# Fitting a minibinder to a MazG-like protein

A tyrosine, with its broad ring and polar tip, stands out among the leucines and small residues of this largely helical site. It belongs to a MazG-like nucleotide pyrophosphohydrolase family protein from Azomonas agilis, the target for an 80-residue minibinder. All structures here are computer models, and all binding outcomes are predictions drawn from them.

Target sequence: MSRLRELLVDLESIAPVFSTTPLTSEQTEHLKRVAQIADSYMGTLTTGVSAIGWCMAAAADNKDFGLDADELVSLSWLRWLLQELGSLTMVMNDLSRGAEDRLSLAKKGAAQ

Starting binder: QSLVEFLLMKEKIEILKAFIKALDFLIKFIKKKIDDDDDDDDDDDDEFDKSAIKKAKKAKKKFLKELDQDSKIIKSVANN

Co-folded model of the target and the binder:
Amino acid sequence: MSRLRELLVDLESIAPVFSTTPLTSEQTEHLKRVAQIADSYMGTLTTGVSAIGWCMAAAADNKDFGLDADELVSLSWLRWLLQELGSLTMVMNDLSRGAEDRLSLAKKGAAQ
Amino acid sequence: QSLVEFLLMKEKIEILKAFIKALDFLIKFIKKKIDDDDDDDDDDDDEFDKSAIKKAKKAKKKFLKELDQDSKIIKSVANN
């Protein structure tokens, strides 16, 4: 978890978050791209979770149970992925909303 | 070319790879189950299992396409 959060990015590196100061064209493009990527990322997460859920329900009916070493490694990888999904989804939602909120604040400032 | 955009895309690419790997494992595992219990009975179980495989393959195909597209974007950014 902390390693994944270390790879995540801070919107402040693009523009001050709690500000209505005008954005440059470069800052505006970066914020729009962050929102787009975060939204696409959330779509990937939800699609993957749904597909894995269907497969795990099918796998749960396995009445004979004998995992070899490669299967145990793959199951551990899958468990880690599932543990990270909630945190990833919240971070991507925060990034998308934060970027869109900053864009909206800049529009209100410019309209005046 | 912001560092933020690059890191997000790089991380998304890694998540795509992780999902593809997980789906490949689950597809293989379910196919092994079907082969071991092939026949004699049922049906409803096999049908559900086959449906899950179909859903997994559809998601995998989508993720492979996204991976290809995102990888090209990342290469373009890195070259600038």
């Amino acid at each position: 978890m902390s390693r994944l959060r270390e790879l995540l990015v801070d919107l402040e590196s693009i523009a001050p978050v709690f500000s209505t100061t005008p954005l440059t064209s470069e800052q505006t493009e970066h914020l729009k791209r962050v929102a787009q990527i975060a939204d696409s990322y959330m779509g990937t997460l939800t699609t993957g979770v749904s597909a894995i859920g269907w497969c795990m329900a099918a796998a749960a009916d396995n009445k004979d149970f004998g995992l070899d070493a490669d299967e145990l490694v793959s199951l551990s990888w899958l468990r880690w992925l599932l543990q990270e999904l909630g945190s990833l989804t919240m971070v991507m939602n925060d990034l998308s909303r934060g970027a869109e909120d900053r864009l909206s604040l800049a529009k209100k400032g410019a309209a005046q | 070319q912001s560092l933020v955009e690059f890191l997000l895309m790089k991380e998304k690419i890694e998540i795509l790879k992780a999902f593809i790997k997980a789906l490949d494992f689950l597809i293989k595992f379910i196919k092994k189950k079907i082969d071991d219990d092939d026949d004699d009975d049922d049906d409803d179980d096999d049908e559900f299992d086959k449906s899950a495989i179909k859903k997994a393959k559809k998601a995998k195909k989508k993720f492979l396409k996204e991976l290809d597209q995102d990888s090209k974007i990342i290469k373009s950014v890195a070259n600038n």

The binder's first helix runs along the site, past the target's Tyr41, while its second meets the target's Thr44 and Trp54. Every substitution is made in the binder, and each trial is compared with the running best, initially the starting design.

## Trial 1

What does Leu16→Arg/Lys33→Asn do on the first helix?

Result: Predicted binding is reduced. Leu16 rests against the target's Thr44, which arginine only grazes, and binder Glu66 loses its hydrogen bond to that threonine. The shorter Asn33 still touches target Asn62 but lacks lysine's hydrogen bond to the Ala58 backbone. Either substitution could be responsible.

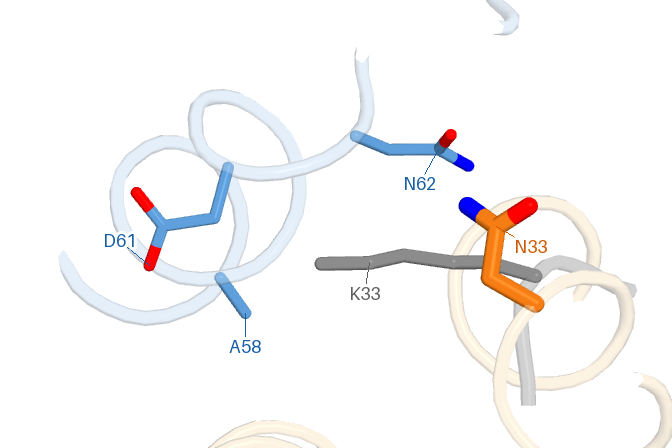
Lys33→Asn near Ala58, Asp61 and Asn62, with the old side chain gray, the new one orange and target residues blue. Each close-up shows one of several predicted models, with close polar atoms joined by dashes; the discussion ignores those that don't recur across predictions.

## Trial 2

How does Leu3→Lys/Lys58→Ala fare?

Result: The pair is predicted to be harmless, and the running best stays. Neither position, one on each helix, makes lasting contact with the target before or after, which probably explains the tolerance.

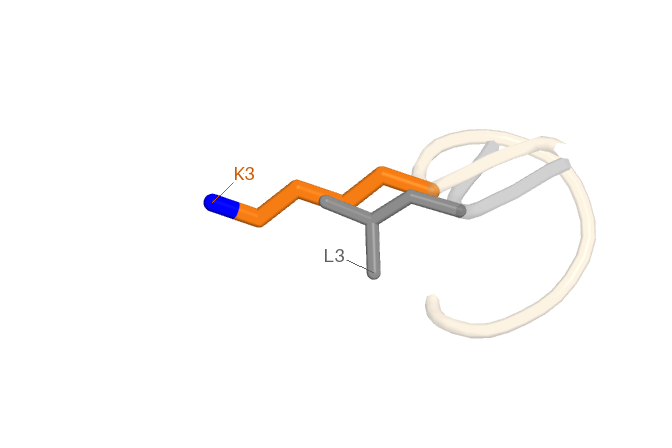
Leu3→Lys, with no target residue near enough to draw.

## Trial 3

What follows from Leu8→Phe/Lys12→Arg?

Result: Together they are predicted to be harmful. Phe8 keeps leucine's contacts with the target's Ile37, Met92 and Leu95 and adds Leu7. Arg12 preserves the hydrogen bond to target Ser40 and adds one to Thr44. These gains do not explain the decline.

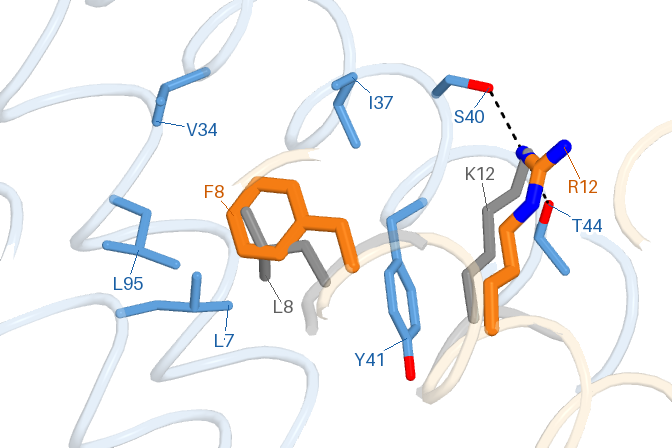
Leu8→Phe/Lys12→Arg among the target's Leu7, Ile37, Ser40, Tyr41 and Thr44.

## Trial 4

And Leu8→Phe/Ala52→Asn?

Result: Predicted binding is greatly reduced. The complex cannot be modeled reliably, so the new contacts are unknown. Ala52, on the second helix, had lain against the target's Trp54, where a larger, polar side chain may fit poorly, but Phe8 could equally be the cause.

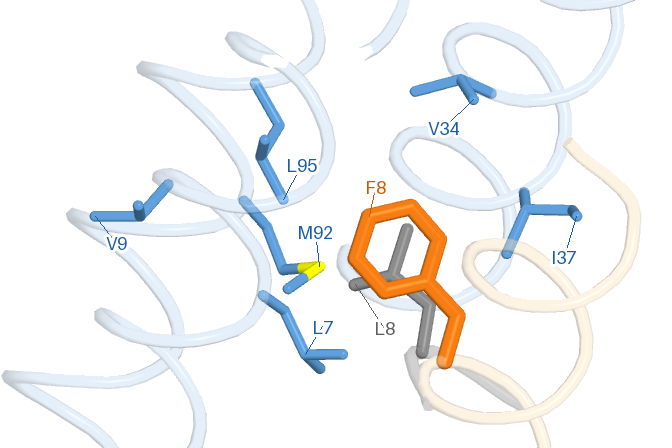
Leu8→Phe near the target's Ile37, Met92 and Leu95.

## Trial 5

What comes of Ala18→Leu/Phe29→Leu?

Result: The pair is predicted to be helpful and joins the running best. Position 18 trades contact with the target's Leu81 for Trp77. Position 29 leaves target Ala59 and Glu71, keeps Leu67 and picks up Phe65. Both leucines have hydrophobic partners, a plausible source of the gain, though neither can be credited alone.

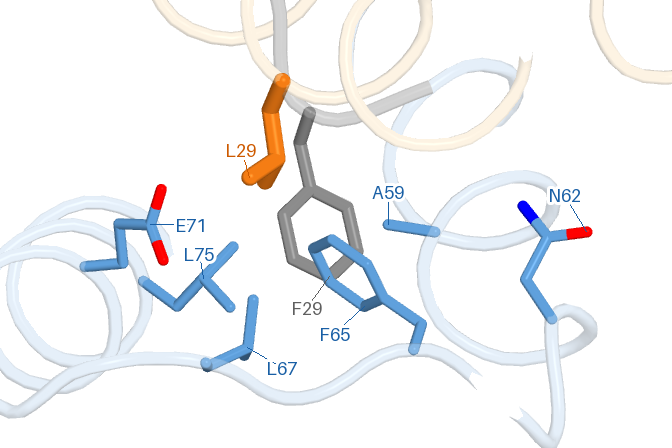
Phe29→Leu beside the target's Ala59, Phe65, Leu67 and Glu71.

## Trial 6

How does the design respond to Leu16→Tyr/Ile30→Gln?

Result: Predicted binding is sharply reduced, and no dependable bound arrangement emerges. Leu16 had touched the target's Thr44, and Ile30 its Cys55 and Ala58. Polar glutamine may suit that nonpolar patch badly, but its effect is entangled with the tyrosine's.

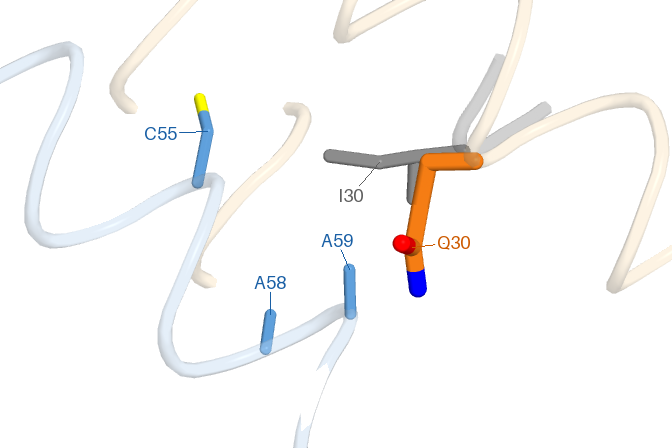
Ile30→Gln near the target's Cys55, Ala58 and Ala59.

## Trial 7

What happens with Lys12→Leu?

Result: It is predicted to be very harmful. Leucine keeps contact with the target's Tyr41 and adds Thr44, but cannot replace lysine's hydrogen bond to Ser40. Binder Ser2 and Glu5 also lose their hold on target His30. This position appears to need a polar tip.

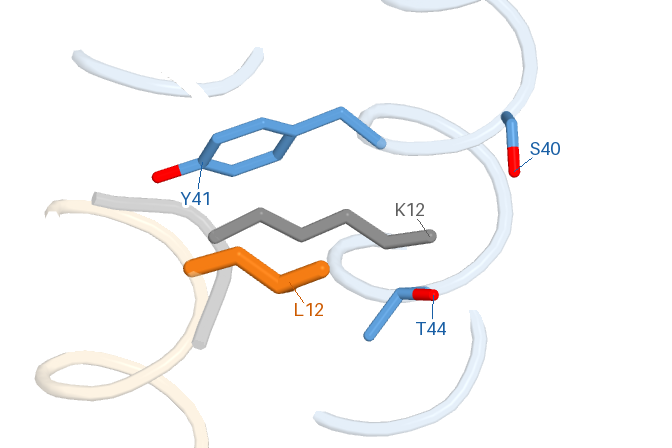
Lys12→Leu beside the target's Ser40, Tyr41 and Thr44.

## Trial 8

What does Leu8→Phe do alone?

Result: Predicted binding is greatly reduced. The ring retains the target's Ile37, Met92 and Leu95 and adds Leu4, Leu7 and Tyr41, while binder Ser2 slips off Ile14 and His30. Its bulk may displace the start of the helix, which could also have contributed in trials 3 and 4.

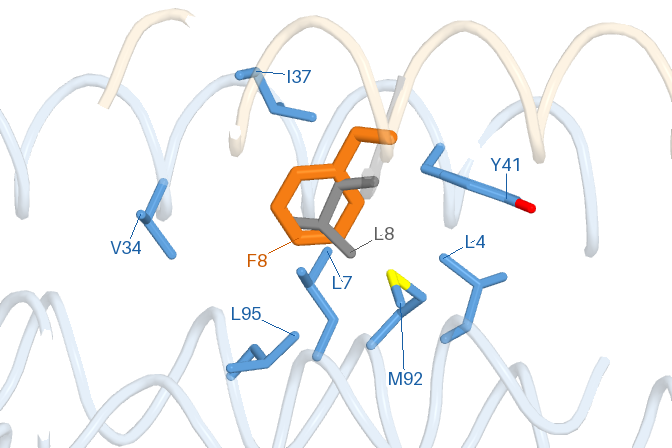
Leu8→Phe among the target's Leu4, Leu7, Ile37, Tyr41, Met92 and Leu95.

## Trial 9

How about Val4→Ile?

Result: Predicted binding is essentially unchanged, so valine stays. Isoleucine still touches the target's Asp10 and exchanges Val34 for Ile14, apparently an even trade of hydrophobic partners.

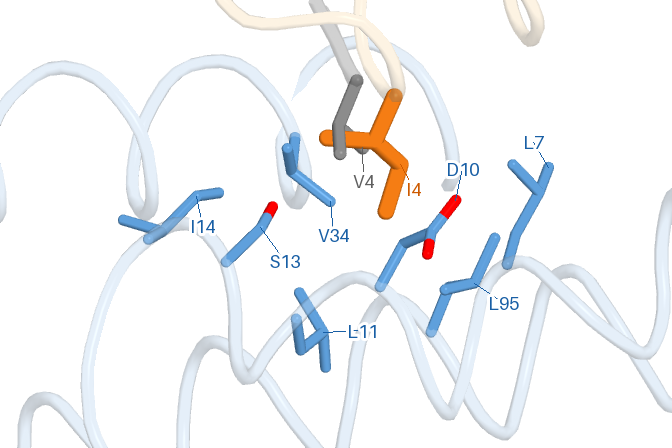
Val4→Ile near the target's Asp10, Ile14 and Val34.

## Trial 10

What is the effect of Leu16→Tyr by itself?

Result: The substitution is predicted to be harmful. Tyrosine meets the target's Thr44 as leucine does, but binder Glu66 loses its hydrogen bond there, as in trial 1. Larger side chains at position 16 may disturb that pairing.

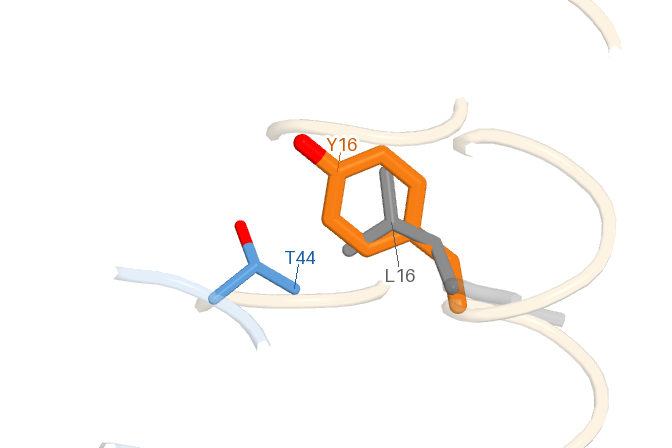
Leu16→Tyr beside the target's Thr44.

## Trial 11

Where does Lys33→Trp lead?

Result: Predicted binding is reduced. Tryptophan spreads over the target's Ala59, Asn62 and Phe65, but the hydrogen bond to the Ala58 backbone disappears, as it did with asparagine. Binder Leu29 also loses target Phe65. Lysine's flexible reach seems to suit this loop edge better.

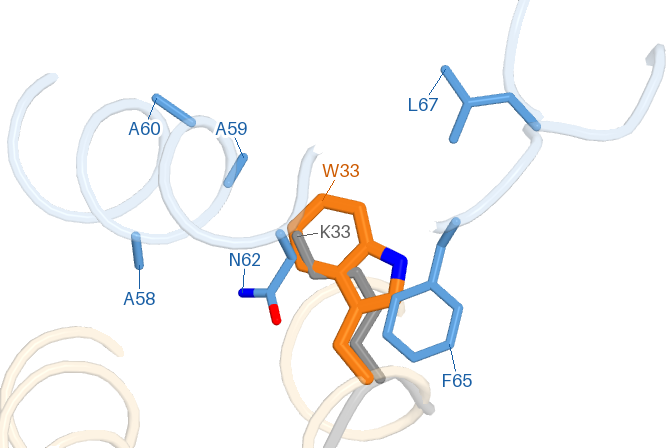
Lys33→Trp near the target's Ala58, Ala59, Asn62 and Phe65.

## Trial 12

What does Glu11→Tyr/Asp49→Lys bring?

Result: This combination is predicted to be harmful. Position 11 leaves the target's Tyr41 for Leu4 and Leu88. On the second helix, Asp49 only brushes target Ala58, whereas lysine hydrogen-bonds to Asn62. Losses elsewhere, including binder Glu5's hydrogen bond to target His30, may outweigh the gains.

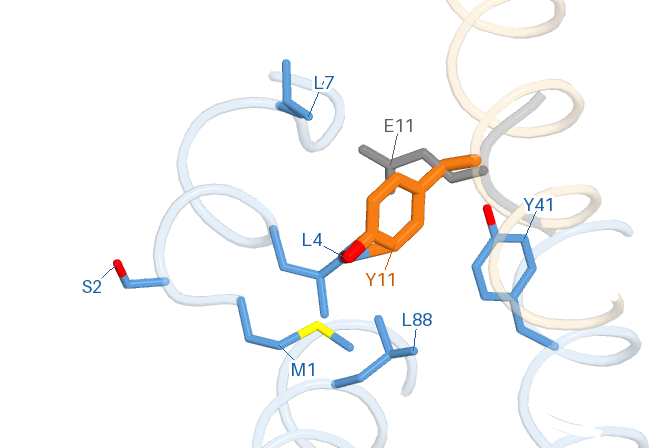
Glu11→Tyr near the target's Leu4, Tyr41 and Leu88.

## Trial 13

And Glu11→Tyr on its own?

Result: Here too, predicted binding is reduced. Glutamate lies against the target's Tyr41, but tyrosine merely skims it and Arg3. In both Tyr11 variants, binder Ser2 loses target Ile14 and binder Val4 loses target Val34, suggesting that the ring unsettles this end of the helix.

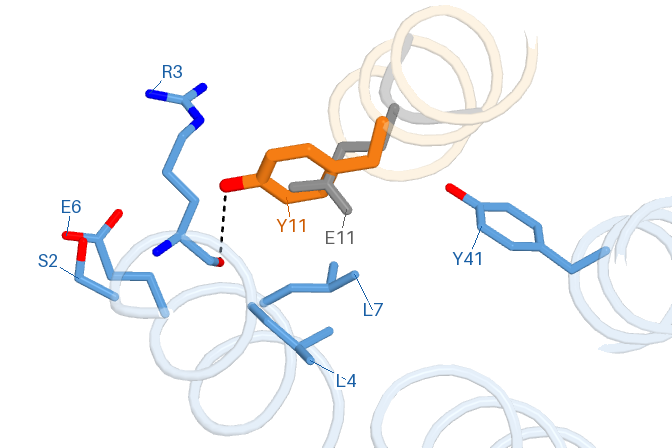
Glu11→Tyr near the target's Arg3, Leu4 and Tyr41.

## Trial 14

What does Phe19→Leu change?

Result: Predicted binding is improved, and Leu19 enters the running best. In the middle of the first helix, phenylalanine touches the target's Thr44, Leu45, Gly48, Ile52 and Leu85, while leucine keeps only Gly48 and Leu85. The lost contacts do not explain the gain, but a smaller side chain may let the helix settle more comfortably.

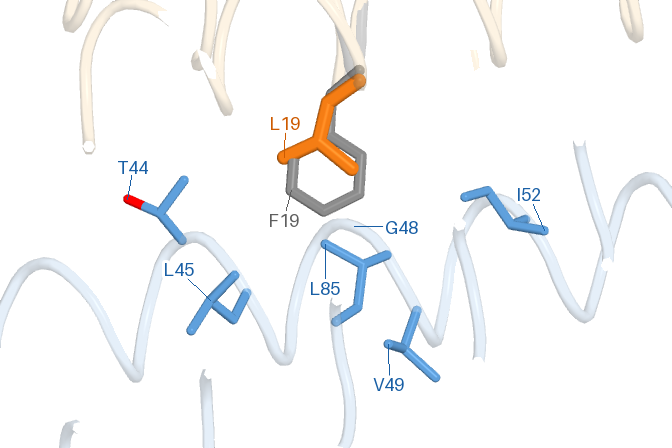
Phe19→Leu among the target's Thr44, Leu45, Gly48, Ile52 and Leu85.

## Trial 15

How does Asp35→Lys/Asp43→Glu turn out?

Result: The pair is predicted to be harmless and is not carried forward. Neither position engages the target consistently, which may be why even a charge reversal is tolerated. Binder Glu11 gains a salt bridge to target Arg3, with no evident net benefit.

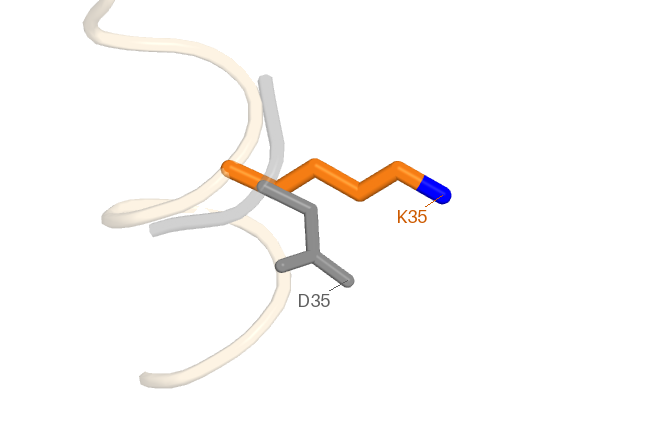
Asp35→Lys, with no target residue close enough to show.

## Trial 16

What about Leu19→Ile?

Result: Isoleucine is predicted to be harmful. It meets the same target residues, Gly48 and Leu85, so direct contacts do not explain the difference. Branching nearer the backbone may shift the helix, as binder Glu11 loses target Tyr41 and binder Phe48 loses target Ala57.

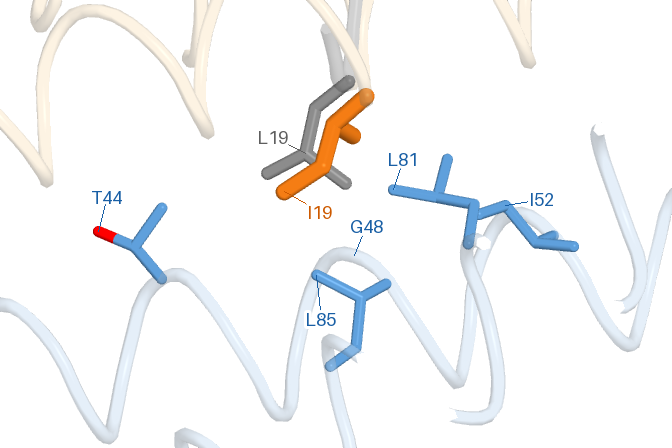
Leu19→Ile near the target's Gly48, Ile52 and Leu85.

## What does this target want from a binder?

The overall best design comes from trial 14 and carries Ala18→Leu/Phe19→Leu/Phe29→Leu. Its predicted binding is greatly improved over the start, and its interface is modeled with confidence.

Final binder: QSLVEFLLMKEKIEILKLLIKALDFLIKLIKKKIDDDDDDDDDDDDEFDKSAIKKAKKAKKKFLKELDQDSKIIKSVANN

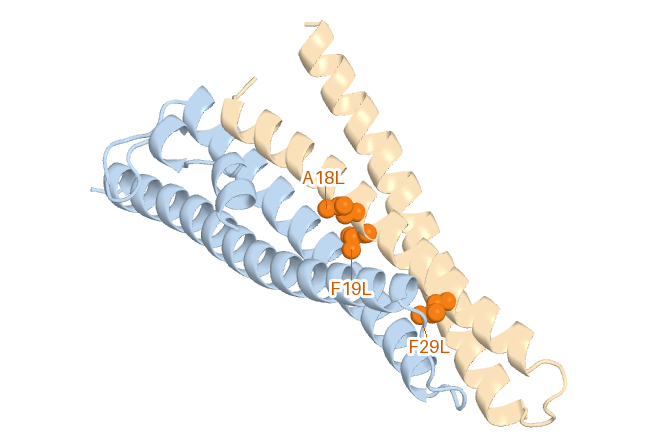
The final complex, with the target pale blue, the binder pale orange and side chains that differ from the start as orange spheres.

The predictions favor a stripe of medium-sized aliphatic side chains along the binder's first helix. Leu8 meets the target's Ile37, Met92 and Leu95, Leu16 meets Thr44, and Leu19 meets Gly48 and Leu85. Binder Ile15, Leu26 and Ile30 extend the stripe, though none is varied alone. Leucines at 18 and 29 are favored as a pair, although Leu29 has no steady contact in the final model. On the second helix, Phe48, Ala52 and Lys55 cover the target's Trp54.

Polar residues are favored alongside this stripe: binder Lys12 hydrogen-bonding to target Ser40, Glu11 against Tyr41, and Glu66 hydrogen-bonding to Thr44. Lysine is also preferred at 33, beside target Asn62, though its backbone hydrogen bond is absent from the final model. Binder positions 3, 35, 43 and 58 appear tolerant, and position 4 accepts valine or isoleucine.

The predictions argue against aromatic rings at binder positions 8, 11, 16, 19 and 33, against isoleucine in place of Leu19, and strongly against leucine at 12. On this surface, they favor a side chain that fits over one that simply touches more of the target.